# Mutations in a minibinder against deoxyuridine 5'-triphosphate nucleotidohydrolase

The target was deoxyuridine 5'-triphosphate nucleotidohydrolase.

Target sequence: METATESERSPSPADAALPPPVKVRVKRLYPEARIPEPAHFGDSGVDLRSCIEDISLPPGQRAIIPTGLAFEIPVGYEIQIRPRSGLAAKKGLTCLNAPGTIDSGYRGEVKVILYNSSRENVLIRKGDRIAQAVLARVERIEWEETDALTESSRGTGGFGSTGV

Starting binder sequence: RDKNYYTQISKDEDGNEYTIEVDKKDPKNVFIYAKGSKEPLAASPDPKKDGKTYYRAQLEDTGEYVDLEFDKKKSRQ

Backbone model:
Amino acid sequence: METATESERSPSPADAALPPPVKVRVKRLYPEARIPEPAHFGDSGVDLRSCIEDISLPPGQRAIIPTGLAFEIPVGYEIQIRPRSGLAAKKGLTCLNAPGTIDSGYRGEVKVILYNSSRENVLIRKGDRIAQAVLARVERIEWEETDALTESSRGTGGFGSTGV
Amino acid sequence: RDKNYYTQISKDEDGNEYTIEVDKKDPKNVFIYAKGSKEPLAASPDPKKDGKTYYRAQLEDTGEYVDLEFDKKKSRQ
């Protein structure tokens, strides 16, 4: 294997028009696990699929659905597990802990906690797209304690403060 | 106890007890309860046949599966 140290490839004009992808290494824990399809340009995330046998989820209950995948997320990023809007609208399925955070140091199996808010059993089939995964930058907090805050247009107004 | 259901207590490999209720008219309509729980677990809609009949449920806290033997004859006692 020849190493390409210091080798730099000038991007084509087309490559320069696209934001560079962030590499996330993925491991399939089982042969039937499916690596998510690449995001289309403009999409916020990719779909995660169930990697277990079919399961019927009763009303008001939760299930933990393994994806058969483990991620190596670069430091400075997280992956957020979010509901798919179609499942929420049509079947009442959401992610109980949305957005479910996968830290950059987590190497375990990615699991989705589905919650059935409907009044019917919902069948979740092996291979179904059950959630979306969104890669996001994270910032580190450096706290600066103060006795006073600057004034803002919102002030201390919370719920119901807008002139009603 | 619903007369429309076969009801059986079954144990997992670790000896934990579960109540299995199977609709007599629709064997795919299955409810599985851990001992002491009033709420059913997520469960496979179809039993697994491997010399015997097994229903599979998911434990809420861990997401692990348990396979629970079901014998219709025992439910009538």

All structures and binding effects described here were computed, not measured.

## Binder strands 4 and 5

The first trial, Q58T in binder strand 5, was a predicted loss for binding. Threonine is shorter than glutamine and branches near the backbone, but neither design could be placed reliably on the target, so no contact explained the loss.

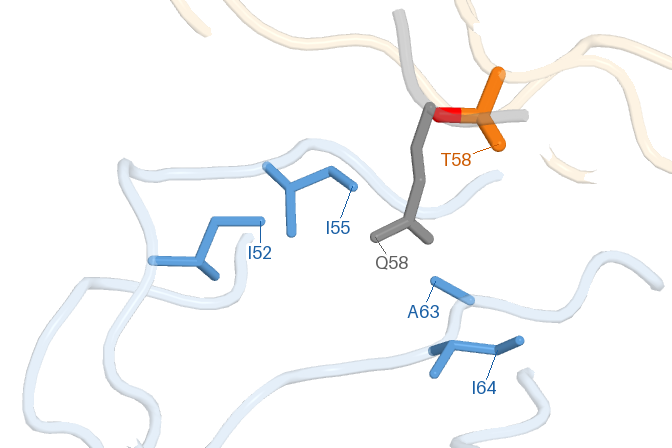
Q58T with target I52, I55, A63 and I64, showing the old side chain in gray, the new one in orange and target residues in blue. Only one of the repeated predictions is pictured each time, with dashes for its possible hydrogen bonds; a bond that most other predictions lack is treated as absent in the text.

P45K, in strand 4, was expected to weaken the complex. It exchanged a rigid ring for a flexible, positively charged side chain. The binding mode remained uncertain, leaving the cause open.

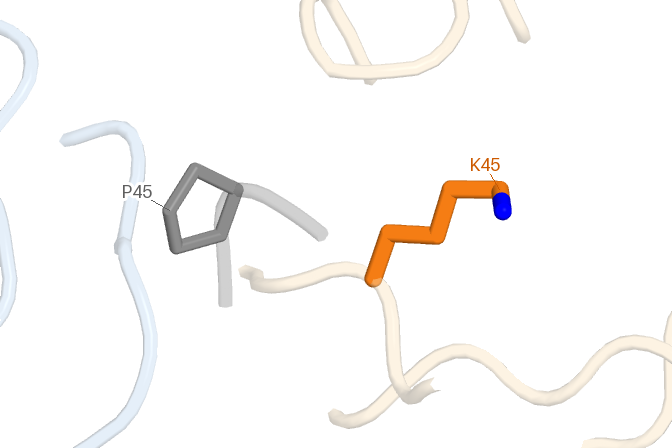
P45K, with the old binder superimposed on the new pose and no target residue near enough to draw.

The L41A/A43M/Q58M variant, set against the running best, was a weaker predicted binder. It trimmed a loop leucine and put methionines in strands 4 and 5, again without a dependable model of the complex. The starting design remained the running best.

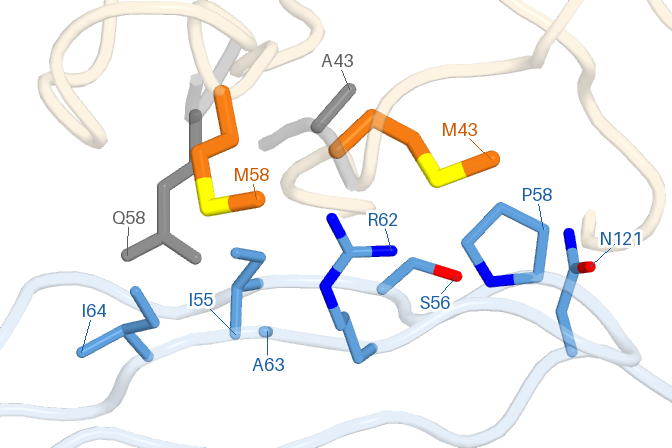
Q58M and A43M with target residues including I55, S56, A63 and I64.

## Strand 6 and the preceding loop

By prediction, Y65L in strand 6 was a gain for binding. Where the tyrosine had no assignable partners, the leucine lay against target I52 and E53. A smaller aliphatic side chain plausibly suited the nonpolar surface of that isoleucine. Y65L was carried forward.

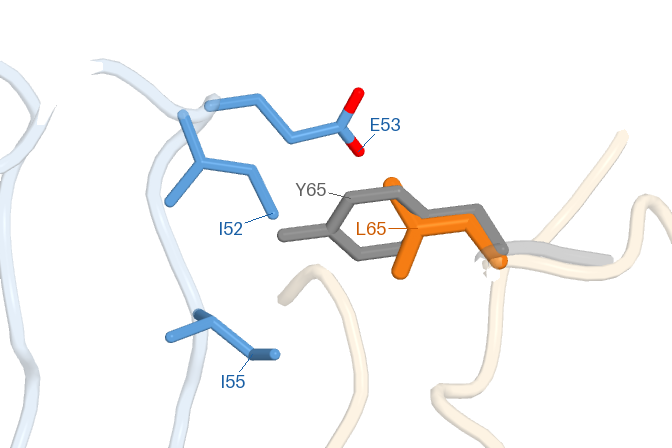
Y65L with target I52, E53 and I55.

E60P, in the loop before strand 6, was expected to strengthen the complex. The glutamate had only grazed target Q61, R62 and I64, whereas the proline rested on target R62, and binder P45 gained contact with target L123. Proline may have held the loop in a shape that fitted the arginine. The running best became E60P/Y65L.

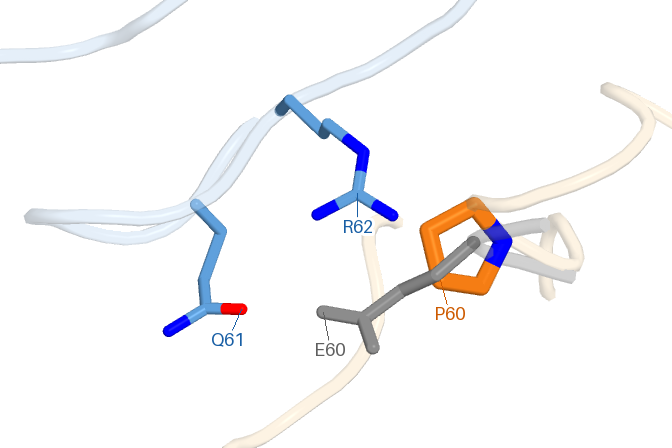
E60P with target Q61 and R62.

## Strand 4 and the surrounding positions

Set against the running best, A43P/S44L/L65Q was a far weaker predicted binder. In strand 4, A43 had shared a backbone hydrogen bond with target S56, and S44 had hydrogen-bonded to target E53, while binder L65 touched target I52. The variant had no well-defined binding mode. Proline lacks the amide hydrogen used in strand pairing, a possible cause, although the mutations were not separated.

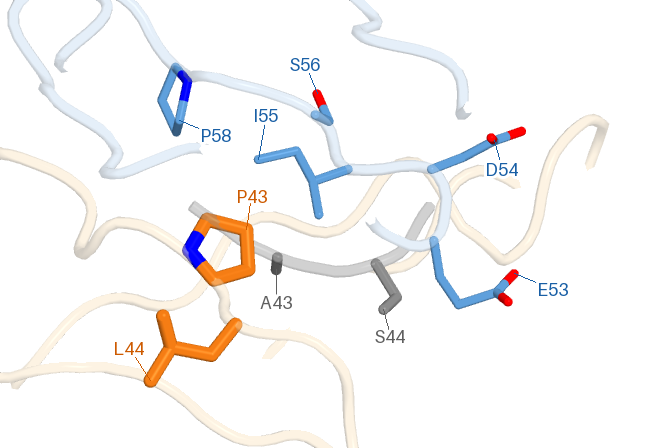
A43P and S44L with target E53, D54, I55 and S56.

In the model, A42E/A43I/G63I was a large loss for binding. Binder loop residue A42 had nestled against target I55 and L57, binder A43 had paired with target S56, and G63 in strand 6 had skimmed target I64. With all three enlarged, the binder had no reliable placement. Crowding, or a charge beside nonpolar residues, could have been responsible.

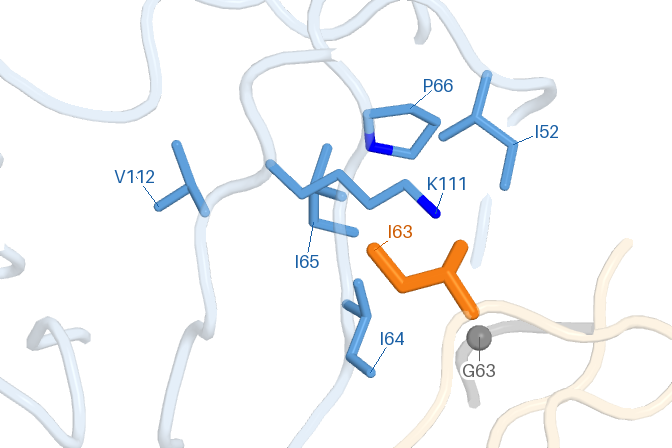
G63I superimposed on the earlier design's pose, with target residues including I52, I64, I65 and P66.

P60D was expected to weaken the complex greatly. The proline's contact with target R62 gave way to an uncertain binding mode. Although aspartate can pair with arginine, both acidic residues examined here fared worse than proline, suggesting that loop shape mattered more than opposite charge.

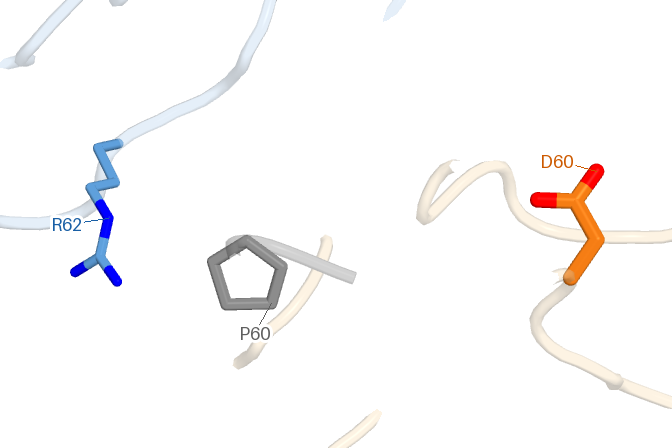
P60D superimposed on the earlier design's pose, with target R62.

The A42V variant, compared with the running best, was a much weaker predicted binder. Alanine had fitted against target I55 and L57, but valine yielded no trustworthy complex. Since valine is also nonpolar, its branched bulk was the likely problem.

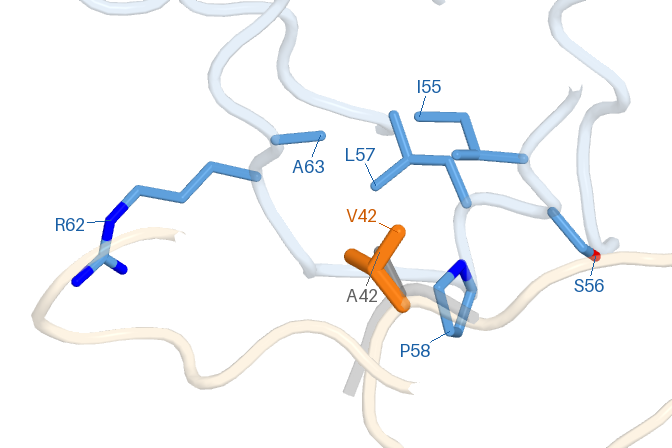
A42V with target residues including I55, S56 and L57.

As computed, the loop mutation L41F was a large loss for binding. Leucine had brushed target P58, and phenylalanine made only glancing contact with target S56 and P58. Elsewhere, binder K28 gained a salt bridge to target D54, and binder N29 and F31 reached target N121. However, binder A42 lost target L57, and binder P45 lost target D54 and L123. The ring may have disturbed neighboring packing while adding little of its own.

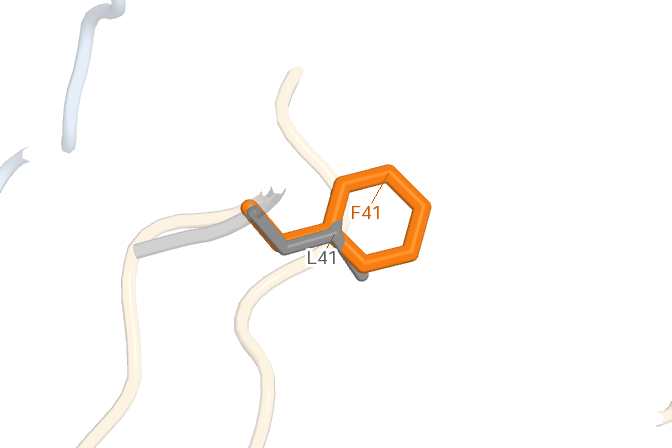
L41F, with no target residue near enough to draw.

L65N was expected to weaken the complex sharply. Leucine had covered target I52, whereas the asparagine variant could not be positioned with confidence. The two side chains are similar in size, which pointed to a need for nonpolar character. The running best was still E60P/Y65L.

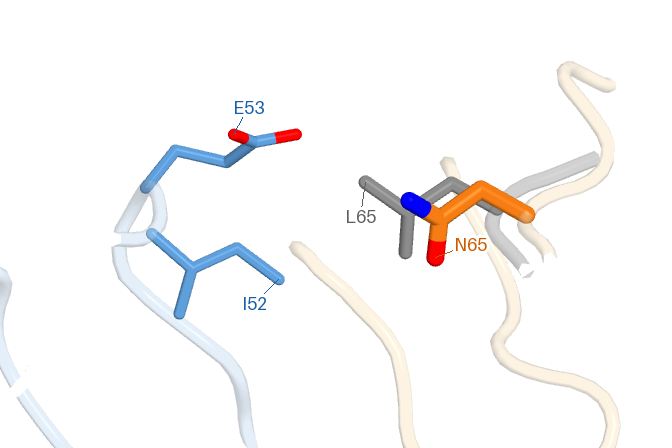
L65N with target I52 and E53.

The K28I/S44I/P45L variant, set against the running best, was a far stronger predicted binder. Loop residue K28 had lacked a steady partner, but I28 lay against target L123 and made a backbone hydrogen bond to target S56. Binder position 44 traded its hydrogen bond to target E53 for packing against target E53 and I55. Binder L45 kept the contact with target D54 and added a hydrogen bond between their backbones.

Replacing proline frees a backbone amide, which may have extended the strand pairing, though no mutation was tested alone. Binder V30 and F31 also engaged target N121, and binder P40 bonded to target Q61. Binder A42 left target I55 and L57, and binder Q58 left target I55. All three mutations were carried forward.

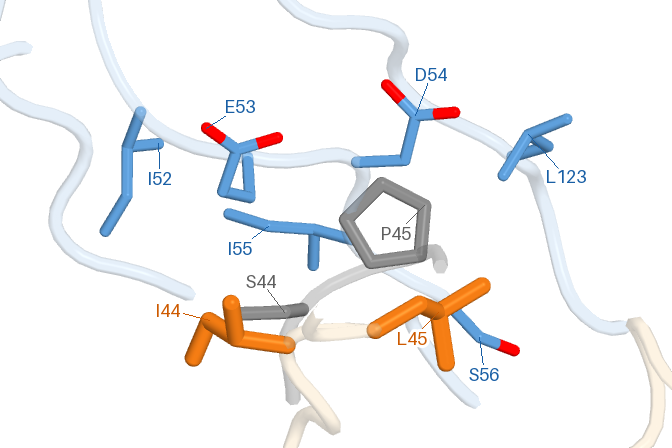
P45L and S44I with target residues including E53, D54, I55 and L123, the old binder superimposed on the new pose.

## Strands 3, 5 and 6 and nearby loops

By prediction, Q58F/P60L/D71E was a large loss for binding. Binder Q58 had touched target I64 and hydrogen-bonded to its backbone, while phenylalanine spread over target I55, A63, I64 and I65 without that bond. Binder L60 met target P58 and Q61 but lost proline's hold on target R62. Binder position 71 had no steady contact in either form. The binder shifted, losing the backbone hydrogen bonds previously made by its I28, V30 and P40, and the wider nonpolar contact apparently did not compensate.

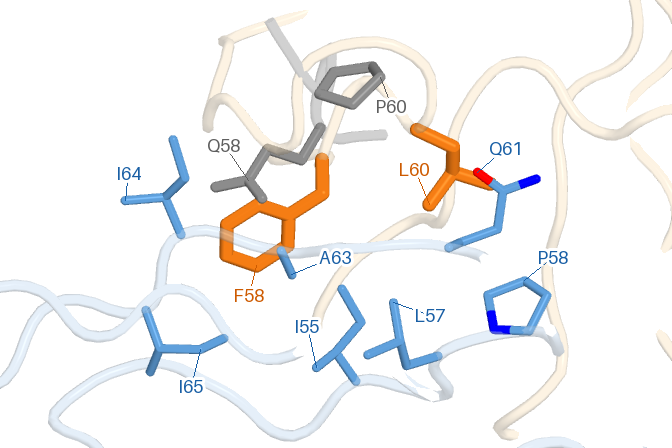
Q58F and P60L with target residues including I55, P58, Q61, A63 and I64.

G63L was expected to weaken the complex substantially. Leucine pressed against target I64, which glycine had scarcely reached. Although contacts formed elsewhere, binder I28 and V30 lost their backbone hydrogen bonds to target S56 and N121, respectively. A bulky side chain may have displaced the binder or strained a conformation suited to glycine, consistent with the earlier variant containing G63I.

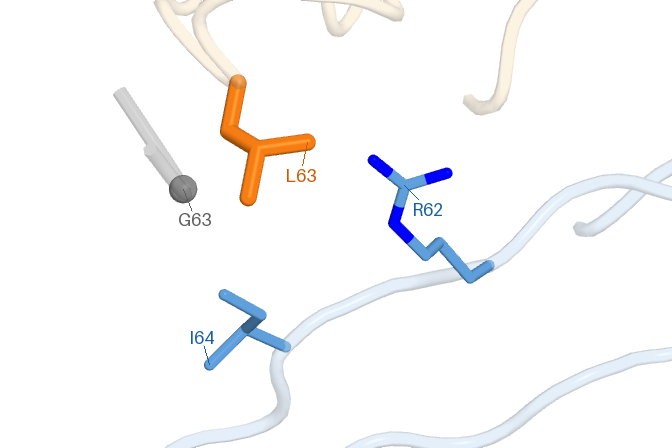
G63L with target R62 and I64.

Against the running best, P40A/Q58N/P60L was a far weaker predicted binder. Binder A40 still met target P58 but lacked the backbone hydrogen bond to target Q61. The shorter N58 no longer reached target I64, and binder L60 retained only target Q61. Binder D61 also lost its salt bridge with target R62. The penalty could not be assigned to one mutation.

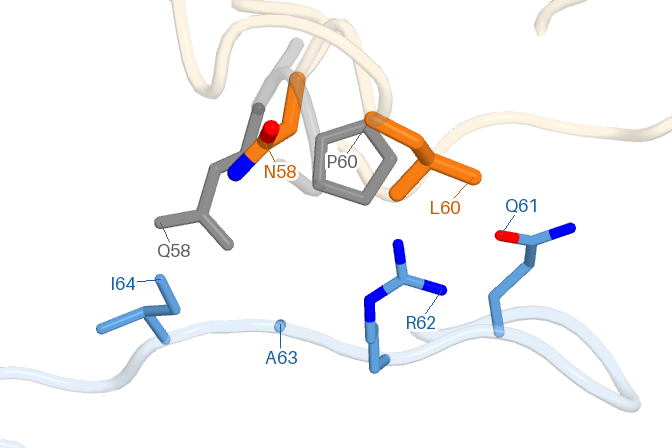
P60L and Q58N with target Q61, R62, A63 and I64.

In the model, V30I in strand 3 was essentially neutral for binding. Both residues made a backbone hydrogen bond to target N121, which probably explained why an extra carbon mattered little. Binder I28 gained a backbone hydrogen bond, while binder P40 and P60 each lost one. The mutation was not retained.

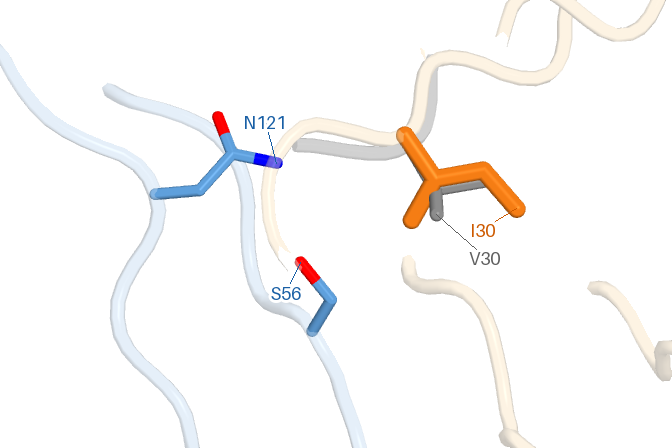
V30I with target S56 and N121.

P40D/L41M/Q58M was expected to weaken the complex. Binder D40 stayed against target P58 without the bond to target Q61, and binder M41 remained peripheral. Binder M58 contacted target A63 and I64 but lacked glutamine's hydrogen bond. The missing polar links offered a plausible, though unisolated, cause.

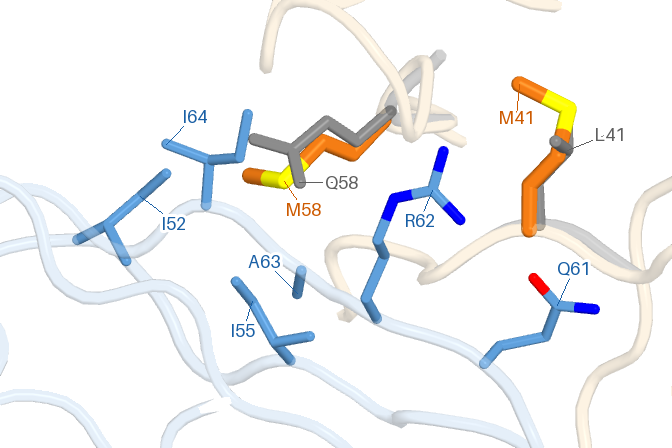
Q58M and L41M with target residues including Q61, A63 and I64.

The L65Y variant, set against the running best, was a weaker predicted binder. Leucine by now only grazed target I52, and the restored tyrosine made fuller contact with it, but binder P60 lost its backbone hydrogen bond to target R62. The larger ring may have unsettled the preceding loop. Leucine was kept.

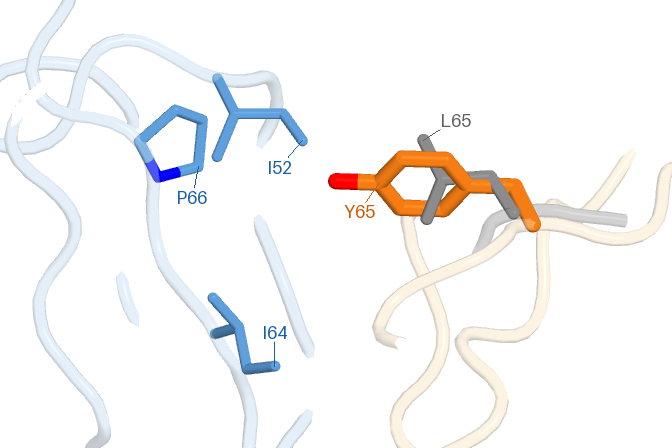
L65Y with target I52, I64 and P66.

## The whole interface

The best design overall carried K28I/S44I/P45L/E60P/Y65L. It had a confidently modelled interface and was predicted to bind far better than the starting design.

Final binder sequence: RDKNYYTQISKDEDGNEYTIEVDKKDPINVFIYAKGSKEPLAAILDPKKDGKTYYRAQLPDTGELVDLEFDKKKSRQ

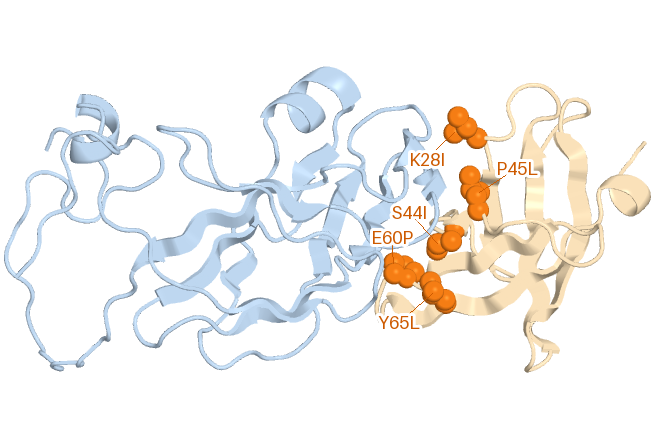
The final complex, with the target in pale blue, the binder in pale orange and side chains that differ from the start as orange spheres.

The predictions favored a binder whose strand 4 paired with the target backbone, through A43 to target S56 and L45 to target D54. Aliphatic residues at binder positions 28, 44 and 45 were favored as a group, with I28 against target L123 and I44 against target E53 and I55. Binder V30 and F31 added contacts with target N121, and isoleucine served about equally at position 30.

Along the target stretch from P58 to I64, the favored design used binder E39 and P40 to hydrogen-bond to target Q61, and a glutamine at binder position 58 to reach the backbone of target I64. Target R62 was held by a proline at binder position 60 and a salt bridge from binder D61. At binder position 65, leucine was preferred to both a polar amide and an aromatic ring.

The predictions argued against acidic residues at binder position 60, an aromatic ring at 41, and added bulk at 42 or 63. Every variant that replaced binder A43, P40 or Q58 also fared worse, although most carried other mutations. Extra nonpolar contact was generally disfavored when it came at the expense of hydrogen bonds involving the backbone.